Shaping an antibody Fv against oncomodulin

The surface this antibody covers on oncomodulin, a small calcium-binding protein, consists of a loop and parts of the helices on either side. It is rich in aspartate and glutamate, and glycines leave stretches of the loop's backbone exposed.

Target sequence: MSITDILSADDIAAALQECQDPDTFEPQKFFQTSGLSKMSASQLKDIFQFIDNDQSGYLDEDELKYFLQRFQSDARELTESETKSLMDAADNDGDGKIGADEFQEMVHS

Starting Fv: VH: QVQLVQSGAEVKKPGASVKVSCKASGYTSTDARMHWVRQAPGQGLEWMGRISVDVGVTKYAPRLQDRVTMTRDTSTSTVYMELSSLRSEDTAVYYCARTERGKGSGMPVWGQGTTVTVSS VL: DVVMTQSPLSLPVTLGQPASISCKSSQSLAREGRPTSLNWFQQRPGQSPRRLIYKVSNRDSGVPDRFSGSGSGTDFTLKISRVEAEDVGVYYCMQGIHLLPTFGQGTRLEIK

Backbone model:
Amino acid sequence: MSITDILSADDIAAALQECQDPDTFEPQKFFQTSGLSKMSASQLKDIFQFIDNDQSGYLDEDELKYFLQRFQSDARELTESETKSLMDAADNDGDGKIGADEFQEMVHS
Amino acid sequence: QVQLVQSGAEVKKPGASVKVSCKASGYTSTDARMHWVRQAPGQGLEWMGRISVDVGVTKYAPRLQDRVTMTRDTSTSTVYMELSSLRSEDTAVYYCARTERGKGSGMPVWGQGTTVTVSS
Amino acid sequence: DVVMTQSPLSLPVTLGQPASISCKSSQSLAREGRPTSLNWFQQRPGQSPRRLIYKVSNRDSGVPDRFSGSGSGTDFTLKISRVEAEDVGVYYCMQGIHLLPTFGQGTRLEIK
């Protein structure tokens, strides 16, 4: 599947532009501008599987720093601070992993 | 070995606010999450929220999110929990608990507790 | 919210005999490819809670081997093989998988 089968390419571009500079990524704002916040549980599961590049069933910090690149391949990496903030927003039990349910909860929070 | 030391007992009137501190000592890092859990007299444990010490990200229990604020001061290794618009049902022992980032789940280290009494 | 239901709520036990505490969750705690975050805490009279067990069955450092945890899905158990006087207190299970960590209502263990 392509990410633009579910999300608008214009919305993705707008969301990425809002956080193009280092340390300007704000998860909830990104989810709103990209249209992620409007997606159903089923759609978010499909998006998570797309983001989960190695199909491990979770995202760790090494994968999470490339979060924006899953939406557009030439996007920047998240900074260390941004990666930790995104992890802490989603990783409820603190094991350093984000599952599909945790991703969904974070997007709809 | 990490130890958590909390501020002393407080007596408050309804409508006031309380701010409880929790200081970490020993070999500590900012790679931690601090939780707040309260226990009303004779009752069980209620999770209130958490704060990430290094980046300041907070998550609050929905029933309390309008009244609770958690902050940290990394220079003193101290976390604060402030609860506003106090009611008699907020009478409880308030615990802080520490979890290390990436070390799994649960709350392996707890403070001694801070008794907050709300009475007219 | 995930509701954690403990039974029994009151558990009188003869010294040296086994004890068993049940904890049931309103939703499955199973996760694909990740351990279940199910924890057990002991609160002795007048003290802070102390973690005994994490990830269903792992004992914390310094916890006697007479304590063991087991279970999966929605059903979990804490066992004490031989109850000692120092085991008096209230025992709580807690799930940490979902947005809101939630505790069971507690099981009061007493020596009869």
């Amino acid at each position: 599947m392509s990410i633009t089968d579910i999300l608008s390419a214009d919305d993705i571009a707008a969301a990425l532009q809002e956080c193009q500079d280092p340390d300007t990524f704000e998860p909830q704002k990104f989810f709103q501008t990209s249209g992620l916040s409007k997606m159903s549980a089923s759609q978010l599961k499909d998006i998570f599987q797309f983001i989960d590049n190695d199909q491990s069933g979770y995202l760790d910090e090494d994968e999470l720093k490339y979060f924006l690149q899953r939406f557009q391949s030439d996007a920047r990496e998240l900074t260390e601070s941004e990666t930790k903030s995104l992890m802490d927003a989603a990783d409820n039990d603190g094991d350093g992993k984000i599952g599909a349910d945790e991703f969904q909860e974070m997007v709809h929070s | 070995q990490v130890q958590l030391v909390q501020s002393g007992a407080e007596v408050k009137k309804p409508g006031a606010s309380v701010k409880v501190s929790c200081k970490a000592s020993g070999y500590t890092s900012t790679d931690a999450r601090m939780h707040w859990v309260r226990q009303a007299p004779g009752q069980g444990l209620e999770w209130m929220g958490r704060i990430s010490v290094d980046v300041g990200v907070t998550k609050y229990a929905p029933r309390l999110q309008d009244r609770v604020t958690m902050t940290r001061d990394t220079s003193t290794s101290t976390v604060y929990m402030e609860l506003s618009s106090l009611r008699s049902e907020d009478t409880a022992v308030y615990y802080c608990a520490r979890t290390e980032r990436g070390k799994g789940s649960g709350m392996p280290v707890w403070g001694q507790g801070t008794t907050v009494t709300v009475s007219s | 919210d995930v509701v954690m239901t403990q039974s029994p709520l009151s558990l009188p036990v003869t010294l040296g005999q086994p004890a068993s505490i049940s904890c049931k969750s309103s939703q499955s705690l199973a996760r694909e490819g990740r351990p279940t975050s199910l924890n057990w805490f002991q609160q002795r009279p007048g003290q802070s809670p102390r973690r005994l067990i994490y990830k269903v069955s792992n004992r914390d450092s310094g916890v006697p081997d007479r304590f063991s945890g087991s279970g999966s899905g929605t059903d979990f158990t804490l066992k004490i093989s031989r109850v000692e006087a120092e085991d008096v207190g209230v025992y709580y299970c807690m799930q940490g998988i979902h947005l809101l960590p939630t505790f069971g209502q507690g099981t009061r263990l007493e020596i009869k």

All structures here are predicted, and every outcome rests on a computed assessment of the interface rather than a measurement. Antibody residues carry H: or L: for the heavy or light chain, target residues have no prefix, and numbering is sequential along each chain. Each mutant is made from, and compared with, the best design so far, called the parent.

1. Compared with the parent, the binder carrying H:G104H + L:I97S shows about the same predicted affinity. L:I97, in CDR-L3, hydrogen-bonds to N92 through its backbone, and serine keeps that bond. H:G104, in CDR-H3, only grazes D93, G94 and D95, and histidine finds no lasting partner. H:K59 loses its contact with A89 at no evident net cost. The starting design remains the parent.

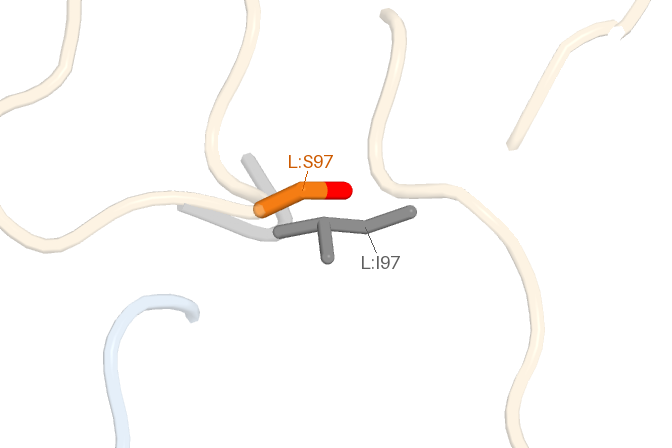
Close-up of L:I97S, with the old side chain gray and the new one orange; target residues, otherwise blue, are too distant to be drawn. Each close-up shows one of several predicted models, with close polar atoms joined by dashes; some don't hold up in repeat predictions, and the text doesn't count them.

2. The modeled complex suggests that H:R50H + H:G104T greatly loosens binding. In the parent, H:R50 of CDR-H2 hydrogen-bonds to the backbone of D88. Histidine may be too short to do so, and threonine may crowd the target loop where glycine fits. The mutant cannot be placed reliably on the target, so both ideas are conjecture. Neither swap is kept.

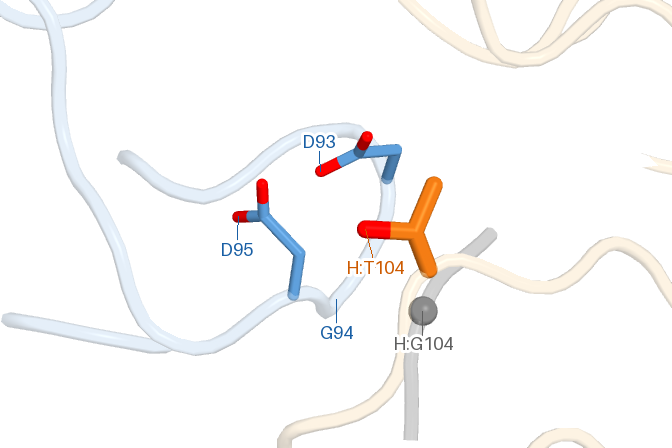
H:G104T beside target residues D93, G94 and D95.

3. Mutant H:R50M + H:G104K + H:S105F is predicted to be a severely compromised binder. Methionine cannot donate arginine's hydrogen bond to the D88 backbone, and the other swaps add bulk where H:S105 rests against D93. No trustworthy pose emerges, and the parent stands. Mutants 2 and 3 both alter H:R50 and H:G104, so either position could be responsible.

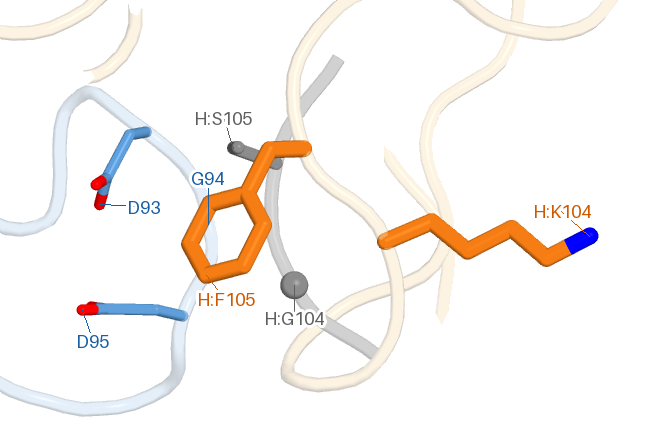
H:G104K + H:S105F with target residues D93, G94 and D95.

4. Introduce H:R33K + H:V57F + H:S105P and you get no real shift in predicted binding. In CDR-H1, lysine keeps arginine's salt bridge to D88 and its bond to the D91 backbone, but loses the D91 salt bridge. H:F57 lies against D88 and A89, where valine meets S85 and D88. Proline only brushes D93, while H:V55 gains contact with S81. These changes may be minor or may cancel, and the parent is unchanged.

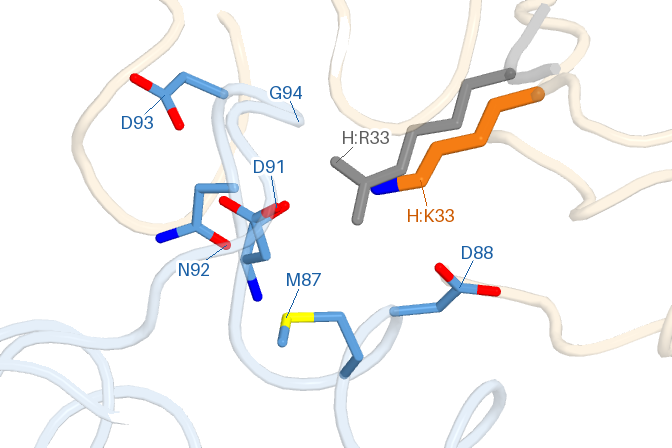
H:R33K among target residues including D88 and D91.

5. For H:R101H + L:R34Y, the computed effect is strongly unfavorable. H:R101, in CDR-H3, pairs with D88. L:R34, in CDR-L1, forms salt bridges with D93, D95 and E102, lies against Y58 and K97, and hydrogen-bonds to the K97 backbone. Removing positive charge opposite so many carboxylates is a likely cause, although the mutant's own binding geometry is uncertain. Both arginines stay.

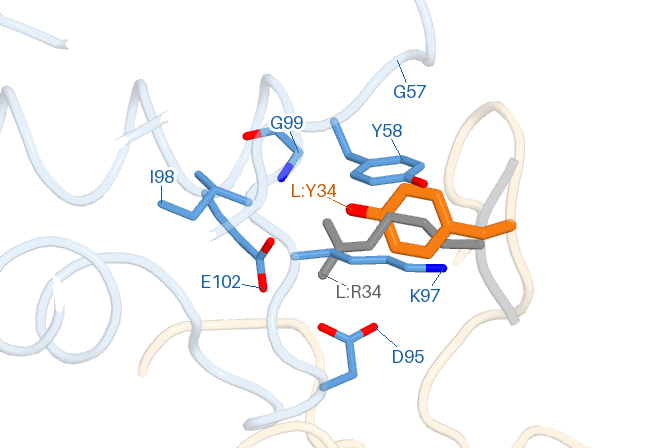
L:R34Y with target residues including Y58, D95, K97 and E102.

6. Relative to the parent, the binder carrying L:R31N + L:R34Y shows a large loss of predicted affinity. Both CDR-L1 arginines pair with the cluster of D93, D95 and E102. Asparagine and tyrosine can offer hydrogen bonds but cannot balance its charge, which plausibly explains the result. There is no dependable model of the new contacts, and the mutant is dropped.

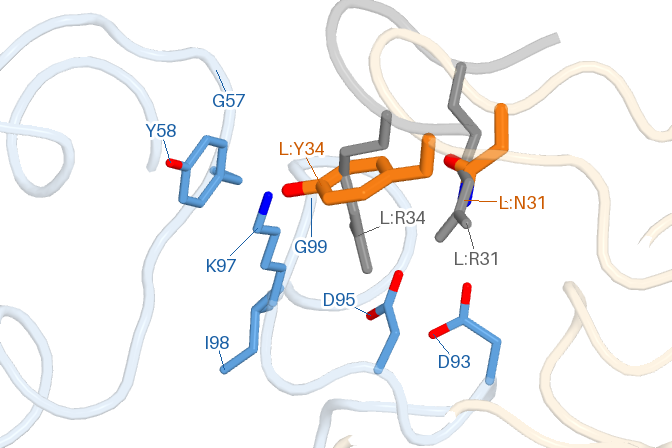
L:R31N + L:R34Y near target residues Y58, D93, D95 and K97.

7. Modeling suggests that L:P35D + L:H98R tightens binding. In CDR-L3, L:H98 merely skims N92 and E105, whereas the longer, positively charged arginine forms a salt bridge with D101. In CDR-L1, L:P35 has no stable contact and aspartate only brushes D93. The salt bridge is the more obvious explanation, but the swaps are not tested apart. Both enter the new parent.

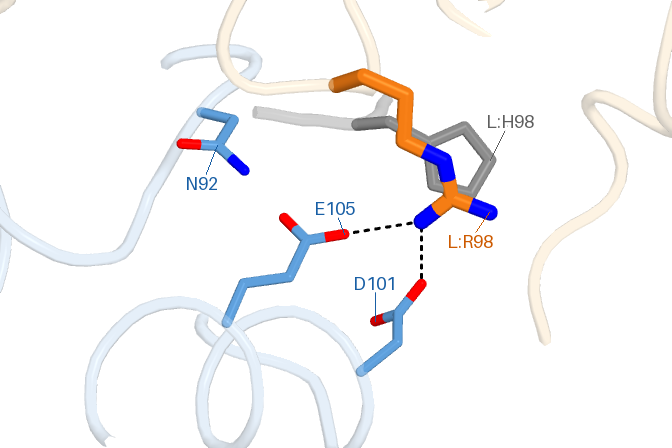
L:H98R with target residues N92, D101 and E105.

8. Mutant H:D31A + H:G102N + L:R34T behaves in the model as a weaker binder. Threonine hydrogen-bonds to D95 but gives up arginine's salt bridges and its hold on K97. H:N102 keeps the backbone bond to G94 and adds contact with G96, while H:A31 loses only a glancing contact with K84. H:R33 also loses its D91 salt bridge. The lost charge pairs probably outweigh the gains, and the parent is retained.

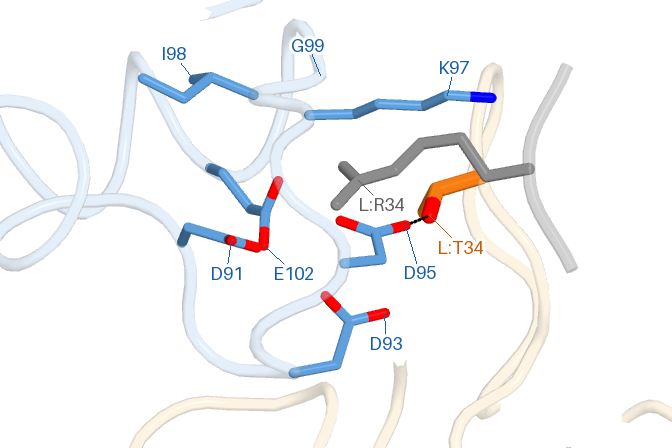
L:R34T and target residues including D93, D95, K97 and E102.

9. Introduce H:K103N and predicted binding stays about level. This CDR-H3 residue bonds to G94 backbone to backbone, with either side chain, and L:L99 picks up contact with E105. Even on an acidic target, a positive charge seems to add little when it has no partner. The swap is not carried forward.

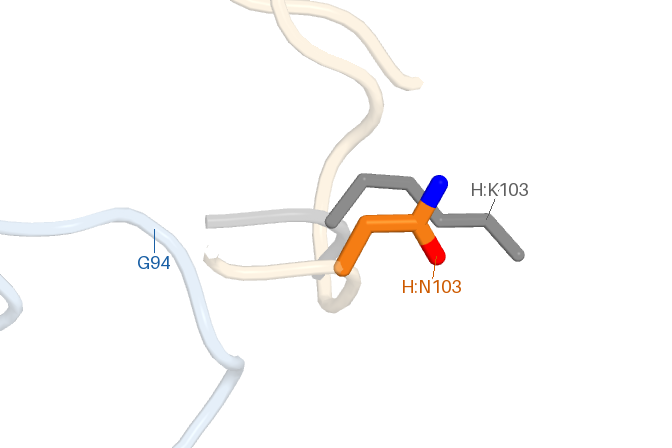
H:K103N next to target residue G94.

10. The predicted effect of H:V55Q + L:P101Y is favorable. In CDR-H2, valine simply rests on K84; glutamine keeps that contact, and its amide hydrogen-bonds to S81 and S85 on the same helix. In CDR-L3, tyrosine reaches N92 and bonds to its backbone, where proline has no steady contact. H:R50 also gains bonds to the D91 and N92 backbones. Either swap may contribute, and this mutant becomes the parent.

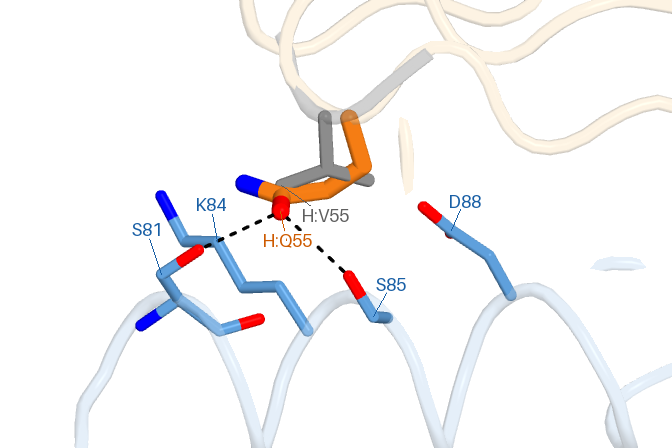
H:V55Q with target residues S81, K84, S85 and D88.

11. Against the parent, the binder carrying H:R33F shows a gain in predicted affinity. Arginine's salt bridge to D88 and bond to the D91 backbone give way to a ring lying against D88. Meanwhile H:R101 gains a salt bridge with D91 and contact with G94, and H:D54 loses both its pairing with K84 and its unfavorable closeness to D88. This lone swap earns the credit, perhaps because the ring supplies packing while H:R101 takes care of the charge. It is carried forward.

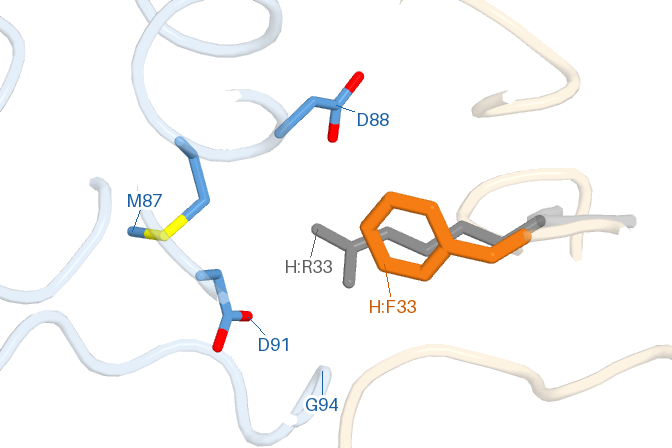
H:R33F with target residues M87, D88, D91 and G94.

12. The modeled complex indicates that L:L99T + L:L100P + L:Y101S tightens binding. L:L99 only leans on N92, whereas threonine hydrogen-bonds to N92 and E105, a sensible match for this polar patch. L:P100, like the leucine it replaces, has no stable contact, and L:S101 gives up tyrosine's bond to N92, so that tyrosine appears dispensable here. Elsewhere, H:K59 gains a salt bridge with E105 and L:R34 settles against Y58, while H:R50 leaves N92. All three swaps pass into the parent.

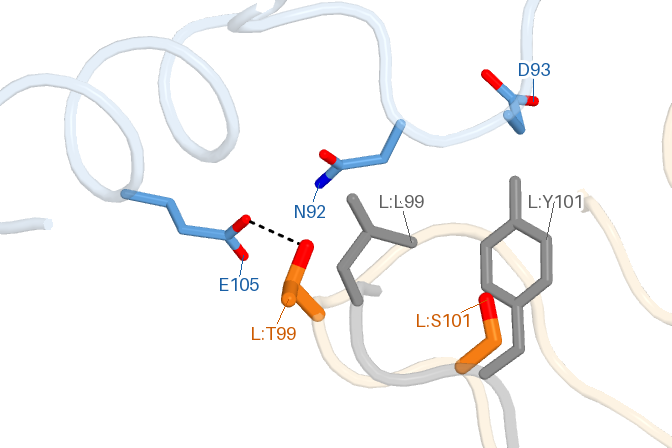
L:L99T + L:Y101S near target residues N92, D93 and E105.

13. Mutant H:F33K + H:R101Q is expected to be a poorer binder. Lysine still lies against D88 and adds a bond to the D91 backbone. Glutamine, however, makes only faint contacts in place of arginine's salt bridges with D88 and D91. Since H:K33 is tolerated in mutant 4, losing H:R101 is a likely cause, though removing the beneficial phenylalanine may also count. The parent stays.

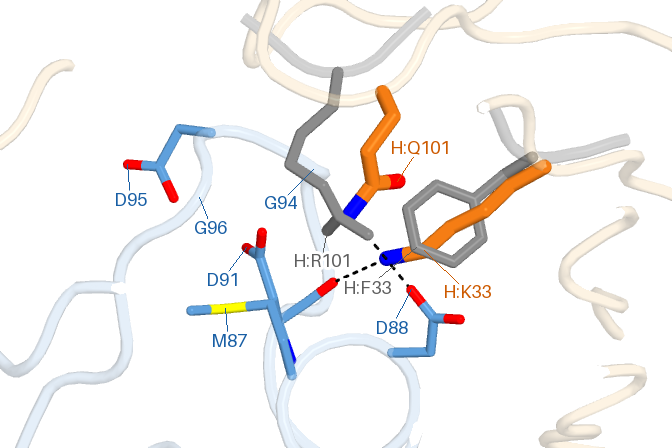
H:F33K + H:R101Q with target residues including D88, D91 and G94.

14. Make H:V57L + L:R34K and you get a decline in predicted binding. Lysine reproduces arginine's contacts, but the neighboring L:R31 loses its salt bridge with D95. Leucine keeps valine's contact with D88 and A89 and loses S85, and H:D31 comes near the like-charged E61. These modest changes do not single out a cause, but they show that conserving charge and hydrophobicity is no guarantee. Neither swap is adopted.

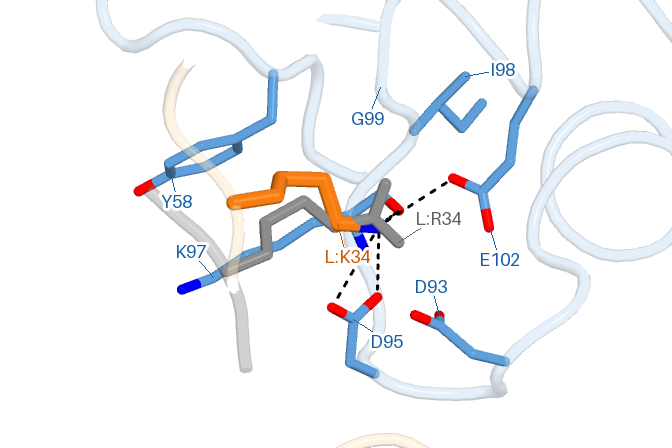
L:R34K among target residues including Y58, D93, D95 and E102.

15. For H:Q55V + H:R101Y, the modeled effect is strongly unfavorable. Valine touches K84 and D88 but cannot hydrogen-bond to S81 or S85. Tyrosine covers M87, G94 and G96 and bonds to E61, yet forfeits the salt bridges with D88 and D91. Losing both sets of polar contacts probably outweighs the gains, which include a salt bridge from H:D31 to K84. The mutant is set aside.

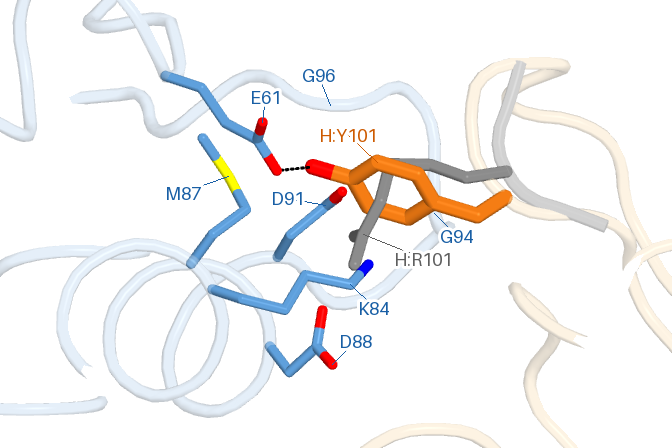
H:R101Y with target residues including E61, M87, D88 and D91.

16. Compared with the parent, the binder carrying H:Q55V + H:V57I shows a loss of predicted affinity. Isoleucine meets S85, D88 and A89 just as valine does, while H:V55 keeps K84 but again lacks the bonds to S81 and S85. This points toward the glutamine as useful, though extra bulk at H:57, or H:R101 now lying near the positive K84, could contribute. The parent holds.

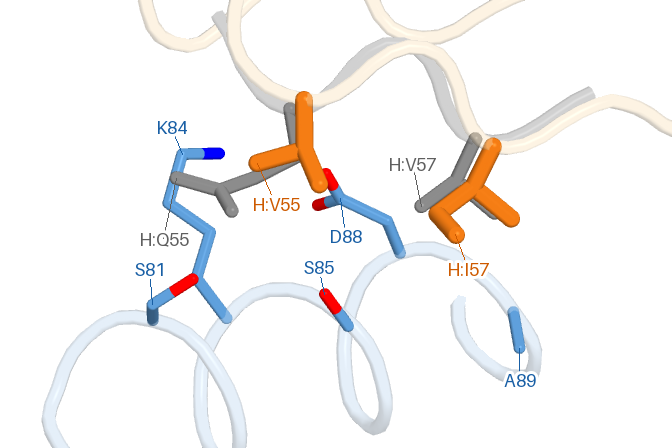
H:Q55V + H:V57I with target residues S81, K84, S85, D88 and A89.

The best design overall is mutant 12, which is predicted to bind far better than the starting Fv. It differs from the start by H:R33F + H:V55Q + L:P35D + L:H98R + L:L99T + L:L100P + L:P101S.

Final Fv: VH: QVQLVQSGAEVKKPGASVKVSCKASGYTSTDAFMHWVRQAPGQGLEWMGRISVDQGVTKYAPRLQDRVTMTRDTSTSTVYMELSSLRSEDTAVYYCARTERGKGSGMPVWGQGTTVTVSS VL: DVVMTQSPLSLPVTLGQPASISCKSSQSLAREGRDTSLNWFQQRPGQSPRRLIYKVSNRDSGVPDRFSGSGSGTDFTLKISRVEAEDVGVYYCMQGIRTPSTFGQGTRLEIK

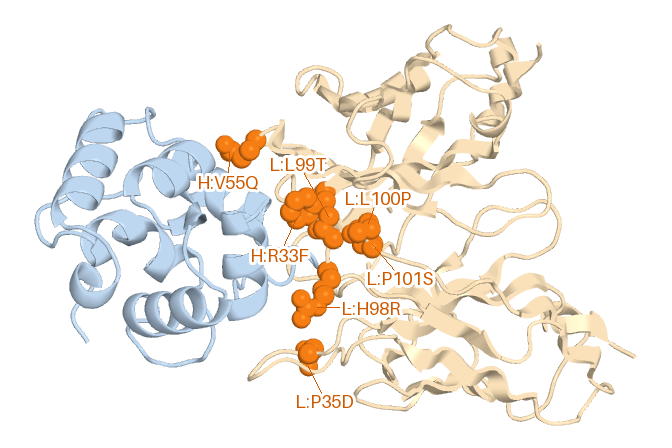
The whole final complex, with oncomodulin pale blue, the binder pale orange and the side chains that differ from the start as orange spheres.

On this target, the predictions favor arginines placed directly opposite carboxylates: L:R31 and L:R34 at D93, D95 and E102, H:R101 at D88 and D91, and L:R98 at D101. H:K59 adds a charge pair with E105, and H:R50 and H:G102 hold the target backbone at D88 and G94. Positive charge is not favored everywhere, since H:K103 is replaceable and H:33 does better with an aromatic ring against D88 than with arginine.

Around these charges, the favored design has an amide at H:55 for S81 and S85, a small hydroxyl side chain at L:99 for N92 and E105, and a compact valine at H:57 against the helix. The predictions argue against neutral or shorter replacements for the CDR-L1 arginines or H:R101, against returning H:55 to valine, and against replacing H:R50 while enlarging H:G104. Most of these preferences come from combined swaps, so they are firmer for the combinations than for any one residue.